A binder for this site had to solve a problem of mixed chemistry. The surface offered greasy leucine, isoleucine and proline side chains, but among them sat charges of both signs and exposed backbone groups, all of which pay a price if they lose their water without finding a partner. The target was the acid stress protein IbaG from Chlamydiota, and the binder was a nanobody. Every structure and every verdict on binding here came from computation, with nothing measured.

The target sequence: MSIILEIKKTLKCALPDSEIYILDPRNDQTHLEAIVISPLFINLSLVKQHRIVMQPLNEHFKEGLHALALKTYTPDEWKKRQKDGD

The starting nanobody, numbered sequentially rather than by an antibody scheme: QVQLVESGGALVQPGGSLRLSCAASGFTDDILAMRWYRQAPGKEREWVAGMYRVHGPTSYEDSVKGRFTISRDDARNTVYLQMNSLKPEDTAVYYCNVFSYVQYWGQGTQVTVSS

The predicted pose of the binder on its target:
């Protein structure tokens, strides 16, 4: 299983009601970008939001993942972004 | 020490109701979500319902919407799953799950819906 699929599986298991997008802009499977949308983030600081996502991935960082650029959104923030980004 | 204790599983007839409880204790970090999962024989464990912090929203898997209700007693740090209109396909071991940056699991409680 690719590291991208492993990361998606890990995050979906921890965050079952979330939308998860994993991007590999360098096509190197080691410098990834993630967008995670979750109701868990409502009224939660960005630091805690990022901790929620990064903590399940600790083993992946030990095993070859070098960098993950992370963006987190609540469902309402994501809906607003899609309207504005049109 | 983190401890999750489920109770309330039983044998019931189709159309019946049950209320599951999960008492959570020993947490030293934020409790971000309290959830219910279930696992039927020979199947993967599946998410059923979740509640996000004391004042956060609730959500449900499609097949239980309108029949199951998750609720919480804040004073006792206990989450409930009220299950109405039970069907044979609801037969499973039901697991309490607490998310506090990592997942914590209870031992499970058996629900059997059979005529």

In the starting model, the binder's CDR1 loop paired Asp29 and Asp30 with the target's helical Arg51 and Lys48. CDR2 lay against target Asp17, Pro39, Leu40 and Ile42, while CDR3 reached the hydrophobic residues around target Ile52 and the backbone of Cys13. A script chose the swaps, making each on the best design so far.

F99H was likely a setback. The binder's Phe99, in CDR3, had rested against target Leu15, Leu40 and Ile52, and with histidine there the complex could not be modelled with confidence. Histidine kept a ring but brought polar nitrogens, which this all-hydrocarbon patch probably could not satisfy.

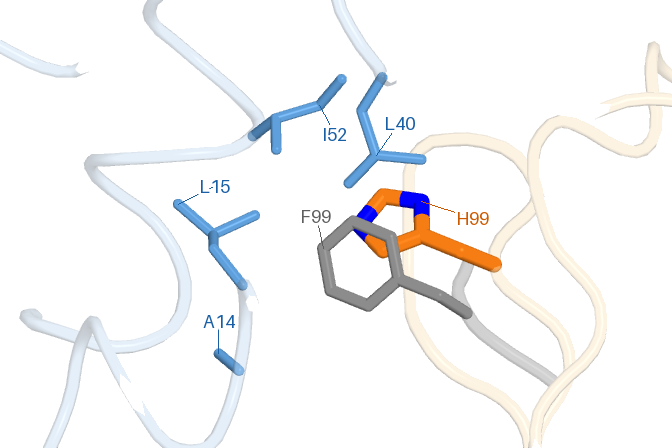
F99H beside target Ala14, Leu15, Leu40 and Ile52, with the old side chain in gray, the new one in orange and target residues in blue. Throughout, dashed lines are the polar contacts of just the one model drawn; the text counts only contacts that most of the models share.

So here was the deal with R35K: it was predicted to bind the target worse. Arg35, in the binder's CDR1, had hydrogen-bonded to the backbone of target Ala14 and leaned on Pro16. The lysine mutant found no reliable placement. Its charge was the same, which suggested that arginine's reach and flat end counted for more.

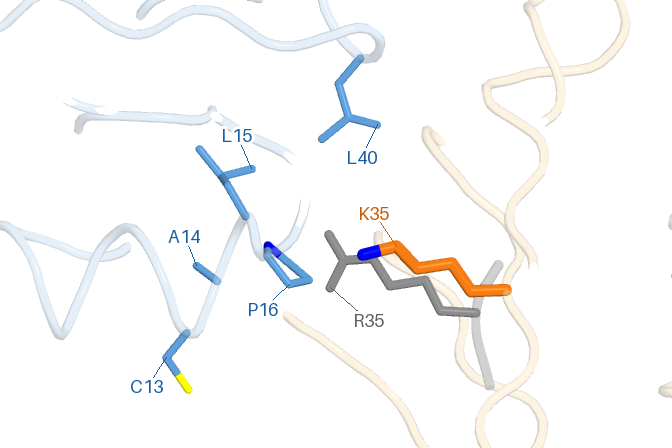
R35K near target Ala14, Leu15 and Pro16.

Predicted binding after Y101W was reduced. The binder's Tyr101, in CDR3, had lain along target Arg51 and Ile52, and tryptophan left the binding geometry uncertain. Aromatic rings often suit such neighbors, but the larger double ring may have fitted this stretch of helix poorly.

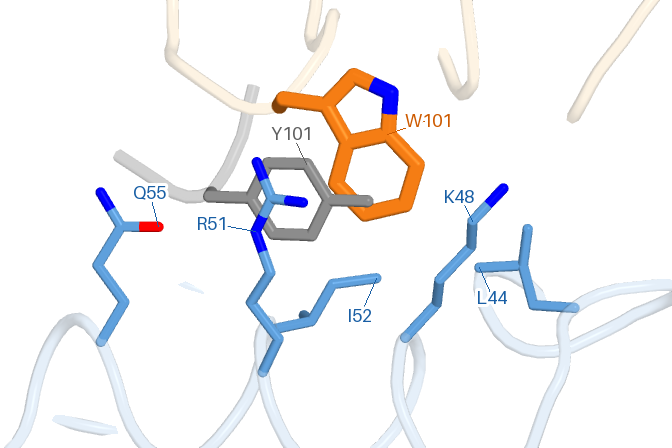
Y101W against target Lys48, Arg51, Ile52 and Gln55.

With R35N, the binder was expected to grip the target worse. No dependable arrangement replaced arginine's contacts with target Ala14 and Pro16. Asparagine could donate hydrogen bonds too, but was presumably too short to deliver them from this position.

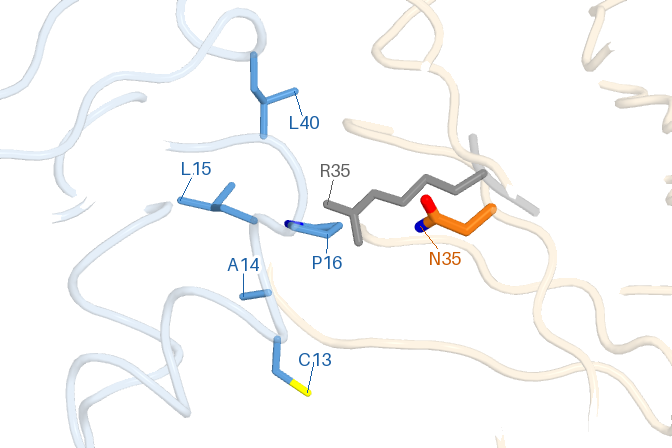
R35N with target Cys13, Ala14 and Pro16.

Versus the best design so far, the D30I mutant was probably the weaker binder. The binder's Asp30 had formed a salt bridge with target Lys48, and the model became unreliable with isoleucine. A hydrocarbon side chain had nothing to offer the lysine's positive charge, a likely cause of the drop.

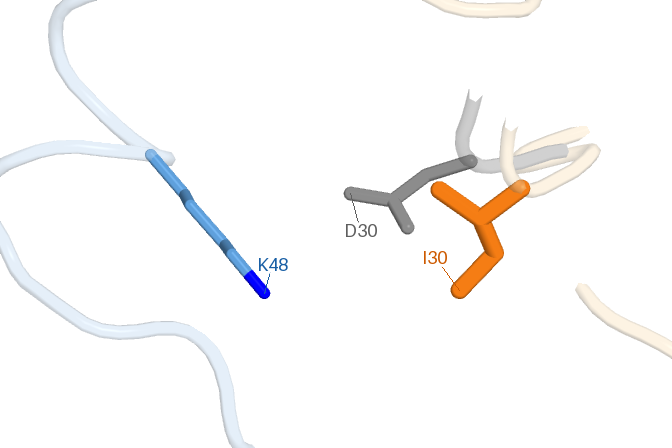
D30I next to target Lys48.

The Y101E mutant was classed as lowering predicted affinity. Glutamate might have paired with target Arg51, but no convincing complex emerged. It gave up the ring that had covered Arg51 and Ile52, so together with the tryptophan mutant it pointed to a need for tyrosine's particular size and shape.

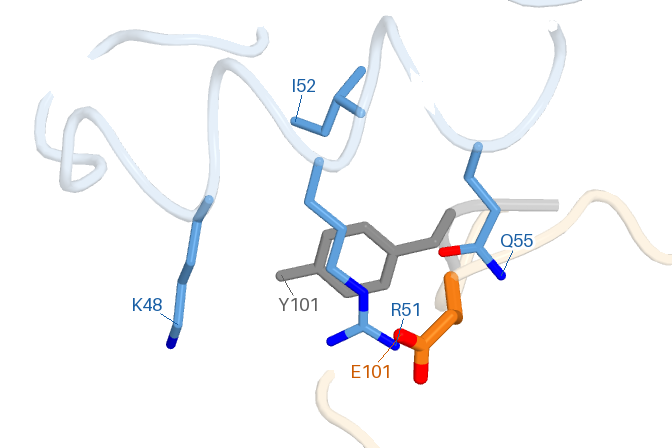
Y101E laid onto the earlier design's pose, near target Lys48, Arg51 and Ile52.

S59T was likely a wash. The binder's Ser59, in CDR2, only grazed target Asp17, and threonine did the same, although binder Tyr52 stopped packing against that aspartate. An extra methyl group apparently mattered little at the edge of the interface, and the serine stayed.

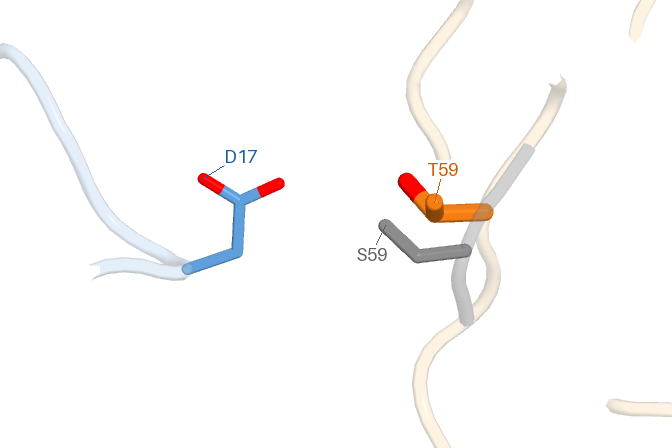
S59T beside target Asp17.

As for R35S, the prediction was that it bound the target worse. The model could not settle on a way to dock it. Serine's little hydroxyl side chain probably fell well short of the target's Ala14 backbone and left Pro16 less covered than arginine had.

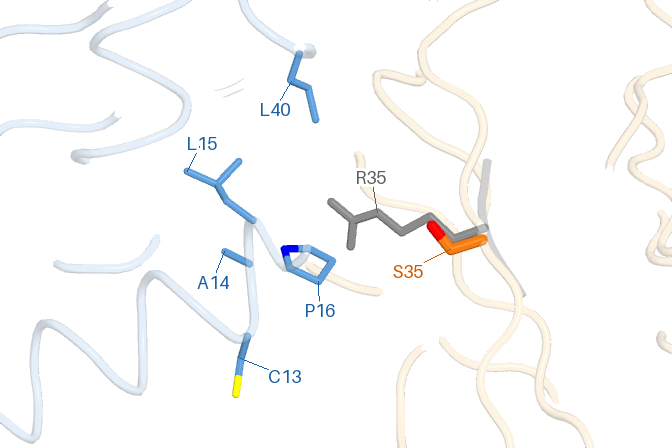
R35S facing target Ala14, Leu15 and Pro16.

Binding after D29Y was reduced, going by the prediction. The binder's Asp29 had made a salt bridge with target Arg51, and the tyrosine mutant gave no trustworthy structure of the pair. A ring can stack on arginine, but here that seemed a poor substitute for an opposite charge.

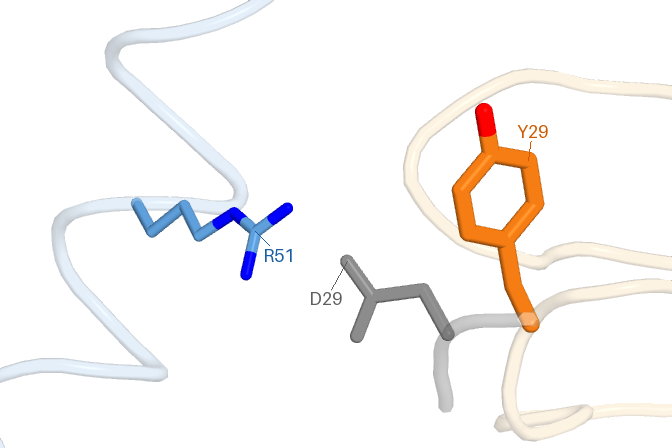
D29Y next to target Arg51.

With R35Y, the binder was predicted to grip the target better. Tyrosine kept the packing on target Pro16, though arginine's hydrogen bond to the Ala14 backbone was gone, as was binder Tyr52's packing on target Asp17. Aromatic faces sit well against proline rings, and tyrosine plausibly supplied a long, flat surface without the cost of burying a charge. This mutant became the best design so far.

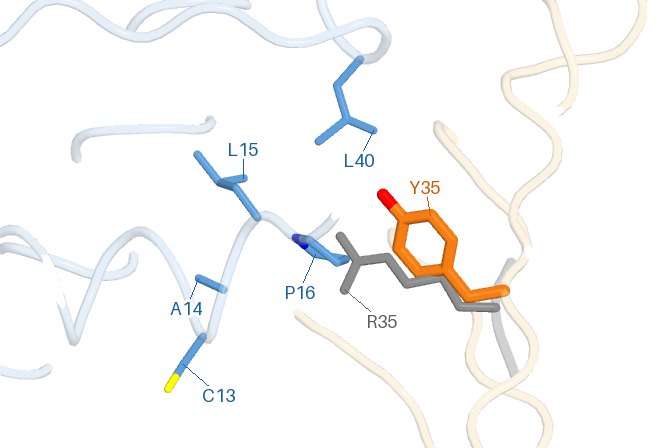
R35Y among target Cys13, Ala14, Leu15, Pro16 and Leu40.

Against that design, the D30S mutant was probably a much weaker binder. The salt bridge to target Lys48 was no longer possible, and the docking became uncertain. Serine was polar where isoleucine had been greasy, yet both fared badly, implicating the negative charge they both lacked.

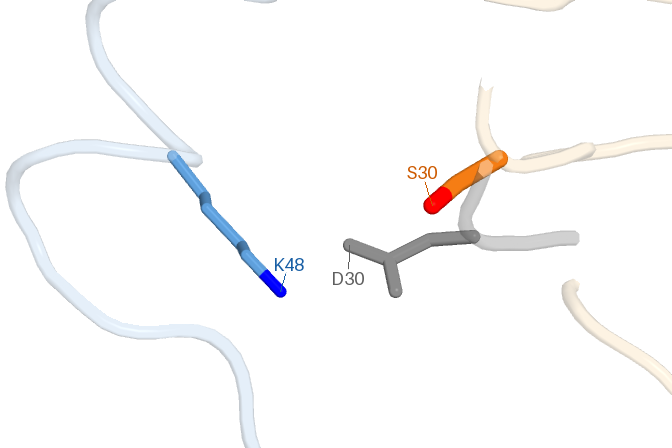
D30S near target Lys48.

Y35V came out as sharply reducing computed affinity. The binder's Tyr35 had packed on target Pro16, whereas valine produced no credible bound structure. Being hydrophobic was evidently not enough: like serine and asparagine, valine was probably too short to fill the space.

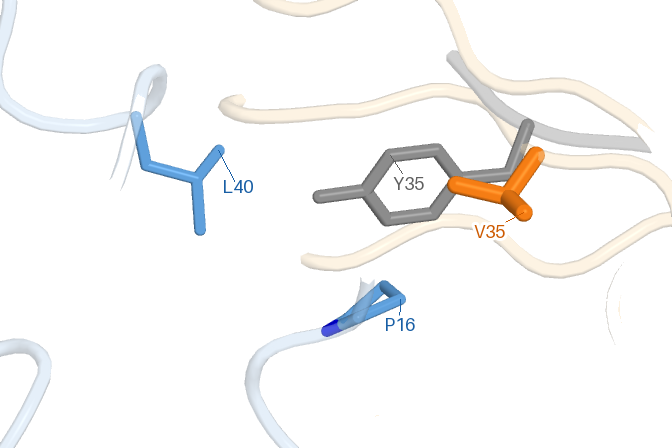
Y35V with target Pro16 and Leu40.

D29W was likely a major setback. It removed the binder's salt bridge to target Arg51, and the model lost confidence in how the proteins met. As with tyrosine, a bulky neutral ring did not appear to replace the acid, though lost charge and added bulk could not be told apart.

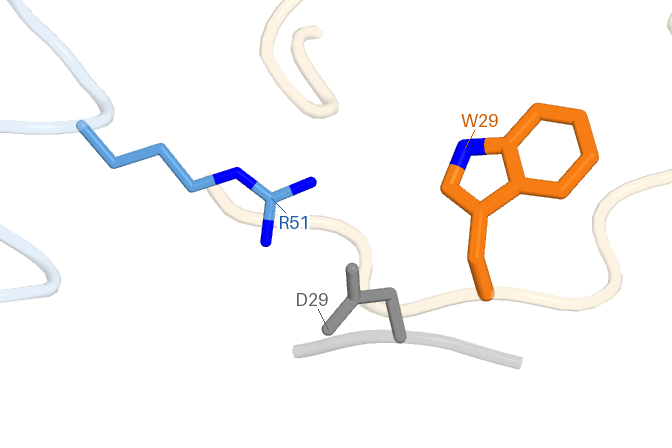
D29W beside target Arg51.

Here was the story with Y52F: it was predicted to bind the target far worse. Tyr52, in the binder's CDR2, had hydrogen-bonded to target Asp17 while packing on Pro39 and Leu40. Phenylalanine yielded no secure placement. Since only the hydroxyl had been removed, that group seemed important, perhaps as a polar partner for the aspartate beside a greasy patch.

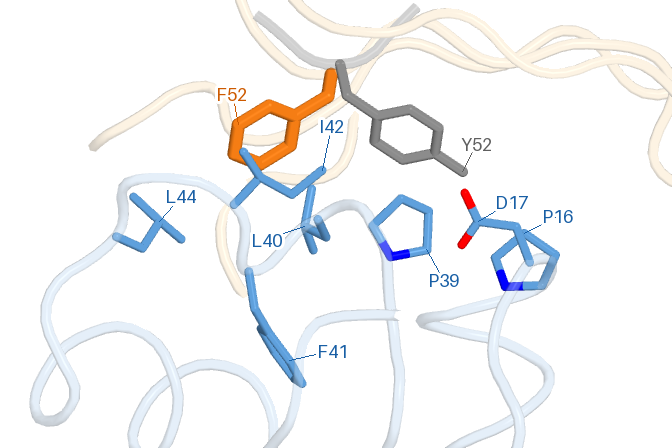
Y52F among target Asp17, Pro39, Leu40 and Ile42.

Modelled binding after P57G was improved. The binder's Pro57, in CDR2, had packed on target Ile42, while glycine made no lasting contact of its own. Its neighbors changed partners, however. Binder Val54 now met target Asn43 and Leu44, and binder His55 hydrogen-bonded to the backbone of target Pro39, while binder Arg53 let go of the target's Ile42 backbone. Trading rigid proline for flexible glycine probably let the loop settle into a better fit. The swap was carried forward alongside R35Y.

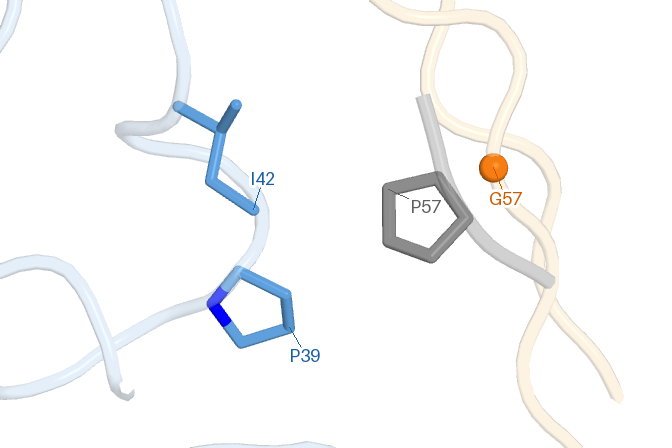
P57G near target Pro39 and Ile42.

With Q103N, the binder was expected to grip the target far better. Gln103, in CDR3, had packed on target Cys13 and hydrogen-bonded to its backbone. Asparagine did both and also bonded to the backbone of target Ala14. Elsewhere, the binder's framework Tyr37 gained packing on target Pro16 and its Tyr101 on target Lys48, while its Val54 left target Asn43. The same amide on a shorter stalk may have matched those backbone groups more closely and drawn the surfaces together. This swap joined the best design so far.

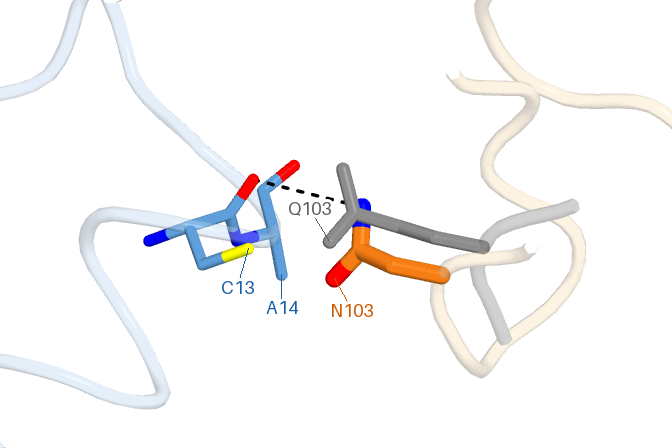
Q103N against target Cys13 and Ala14.

Versus that design, the D30E mutant was probably an equally good binder. Glutamate preserved the salt bridge to target Lys48 and added some packing against it. Set beside isoleucine and serine, this suggested that the position needed a negative charge but allowed some latitude in length. The aspartate was retained.

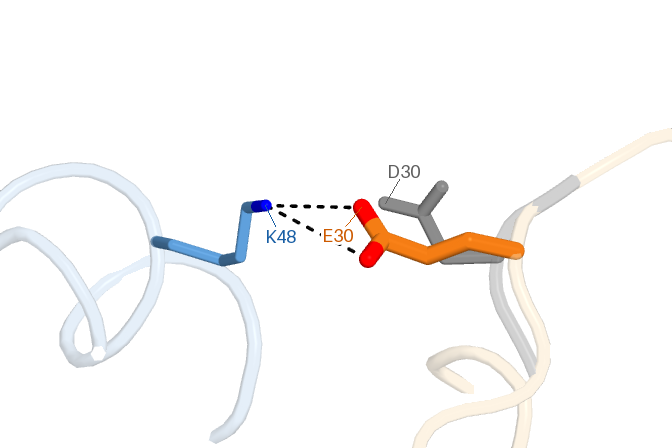
D30E next to target Lys48.

The Y52W mutant was classed as greatly lowering predicted affinity. By this stage the binder's Tyr52 packed on target Pro39 and Leu40 without its earlier bond to Asp17. Tryptophan kept that packing and touched Asp17 too, while binder Tyr37 lost contact with target Pro16. The larger ring may have nudged the binder out of register, but the contacts did not really explain so large a drop.

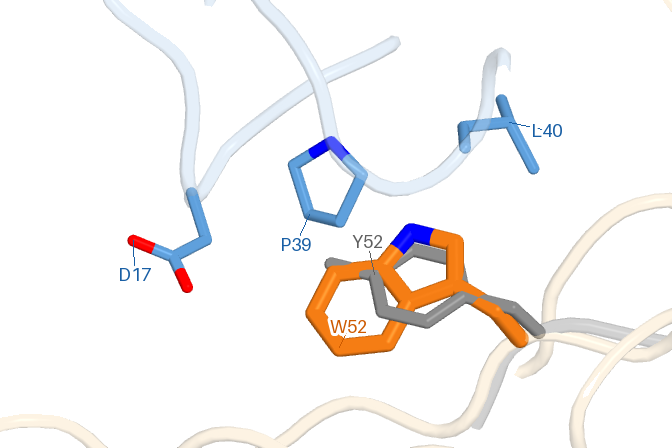
Y52W with target Asp17, Pro39 and Leu40.

The best design overall carried R35Y+P57G+Q103N. It was predicted to bind far better than the starting nanobody, with a confidently modelled interface.

Its sequence: QVQLVESGGALVQPGGSLRLSCAASGFTDDILAMYWYRQAPGKEREWVAGMYRVHGGTSYEDSVKGRFTISRDDARNTVYLQMNSLKPEDTAVYYCNVFSYVNYWGQGTQVTVSS

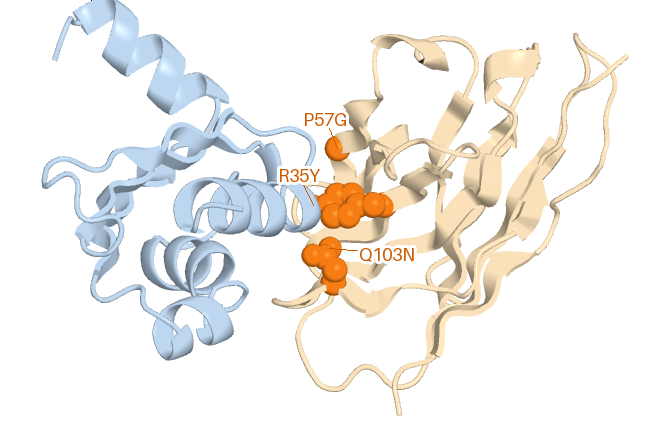
The whole final complex, with the target in pale blue, the binder in pale orange and the side chains that differ from the start as orange spheres.

So what did this target want? The predictions favored acids at binder positions 29 and 30, facing target Arg51 and Lys48, with either aspartate or glutamate serving at 30. They favored aromatic rings of particular kinds across the hydrophobic surface: Phe99 on target Leu40 and Ile52, Tyr101 along the helix from target Lys48 to Gln55, Tyr52 on target Pro39 and Leu40, and Tyr35 on target Pro16. In the final model, Tyr35 also hydrogen-bonded to the backbone of target Ala14.

Exposed target backbone was well served by a short amide, the binder's Asn103, at Cys13 and Ala14. Glycine was preferred to proline at binder position 57, apparently because it let neighboring Val54 and His55 engage, whereas position 59 accepted serine or threonine.

The changes to avoid, by these predictions, were neutral replacements for either acid, short side chains or lysine at 35, histidine at 99, glutamate at 101, phenylalanine at 52, and tryptophan at 52 or 101. What the models favored was charge opposite charge, and rings sized to the surface beneath them.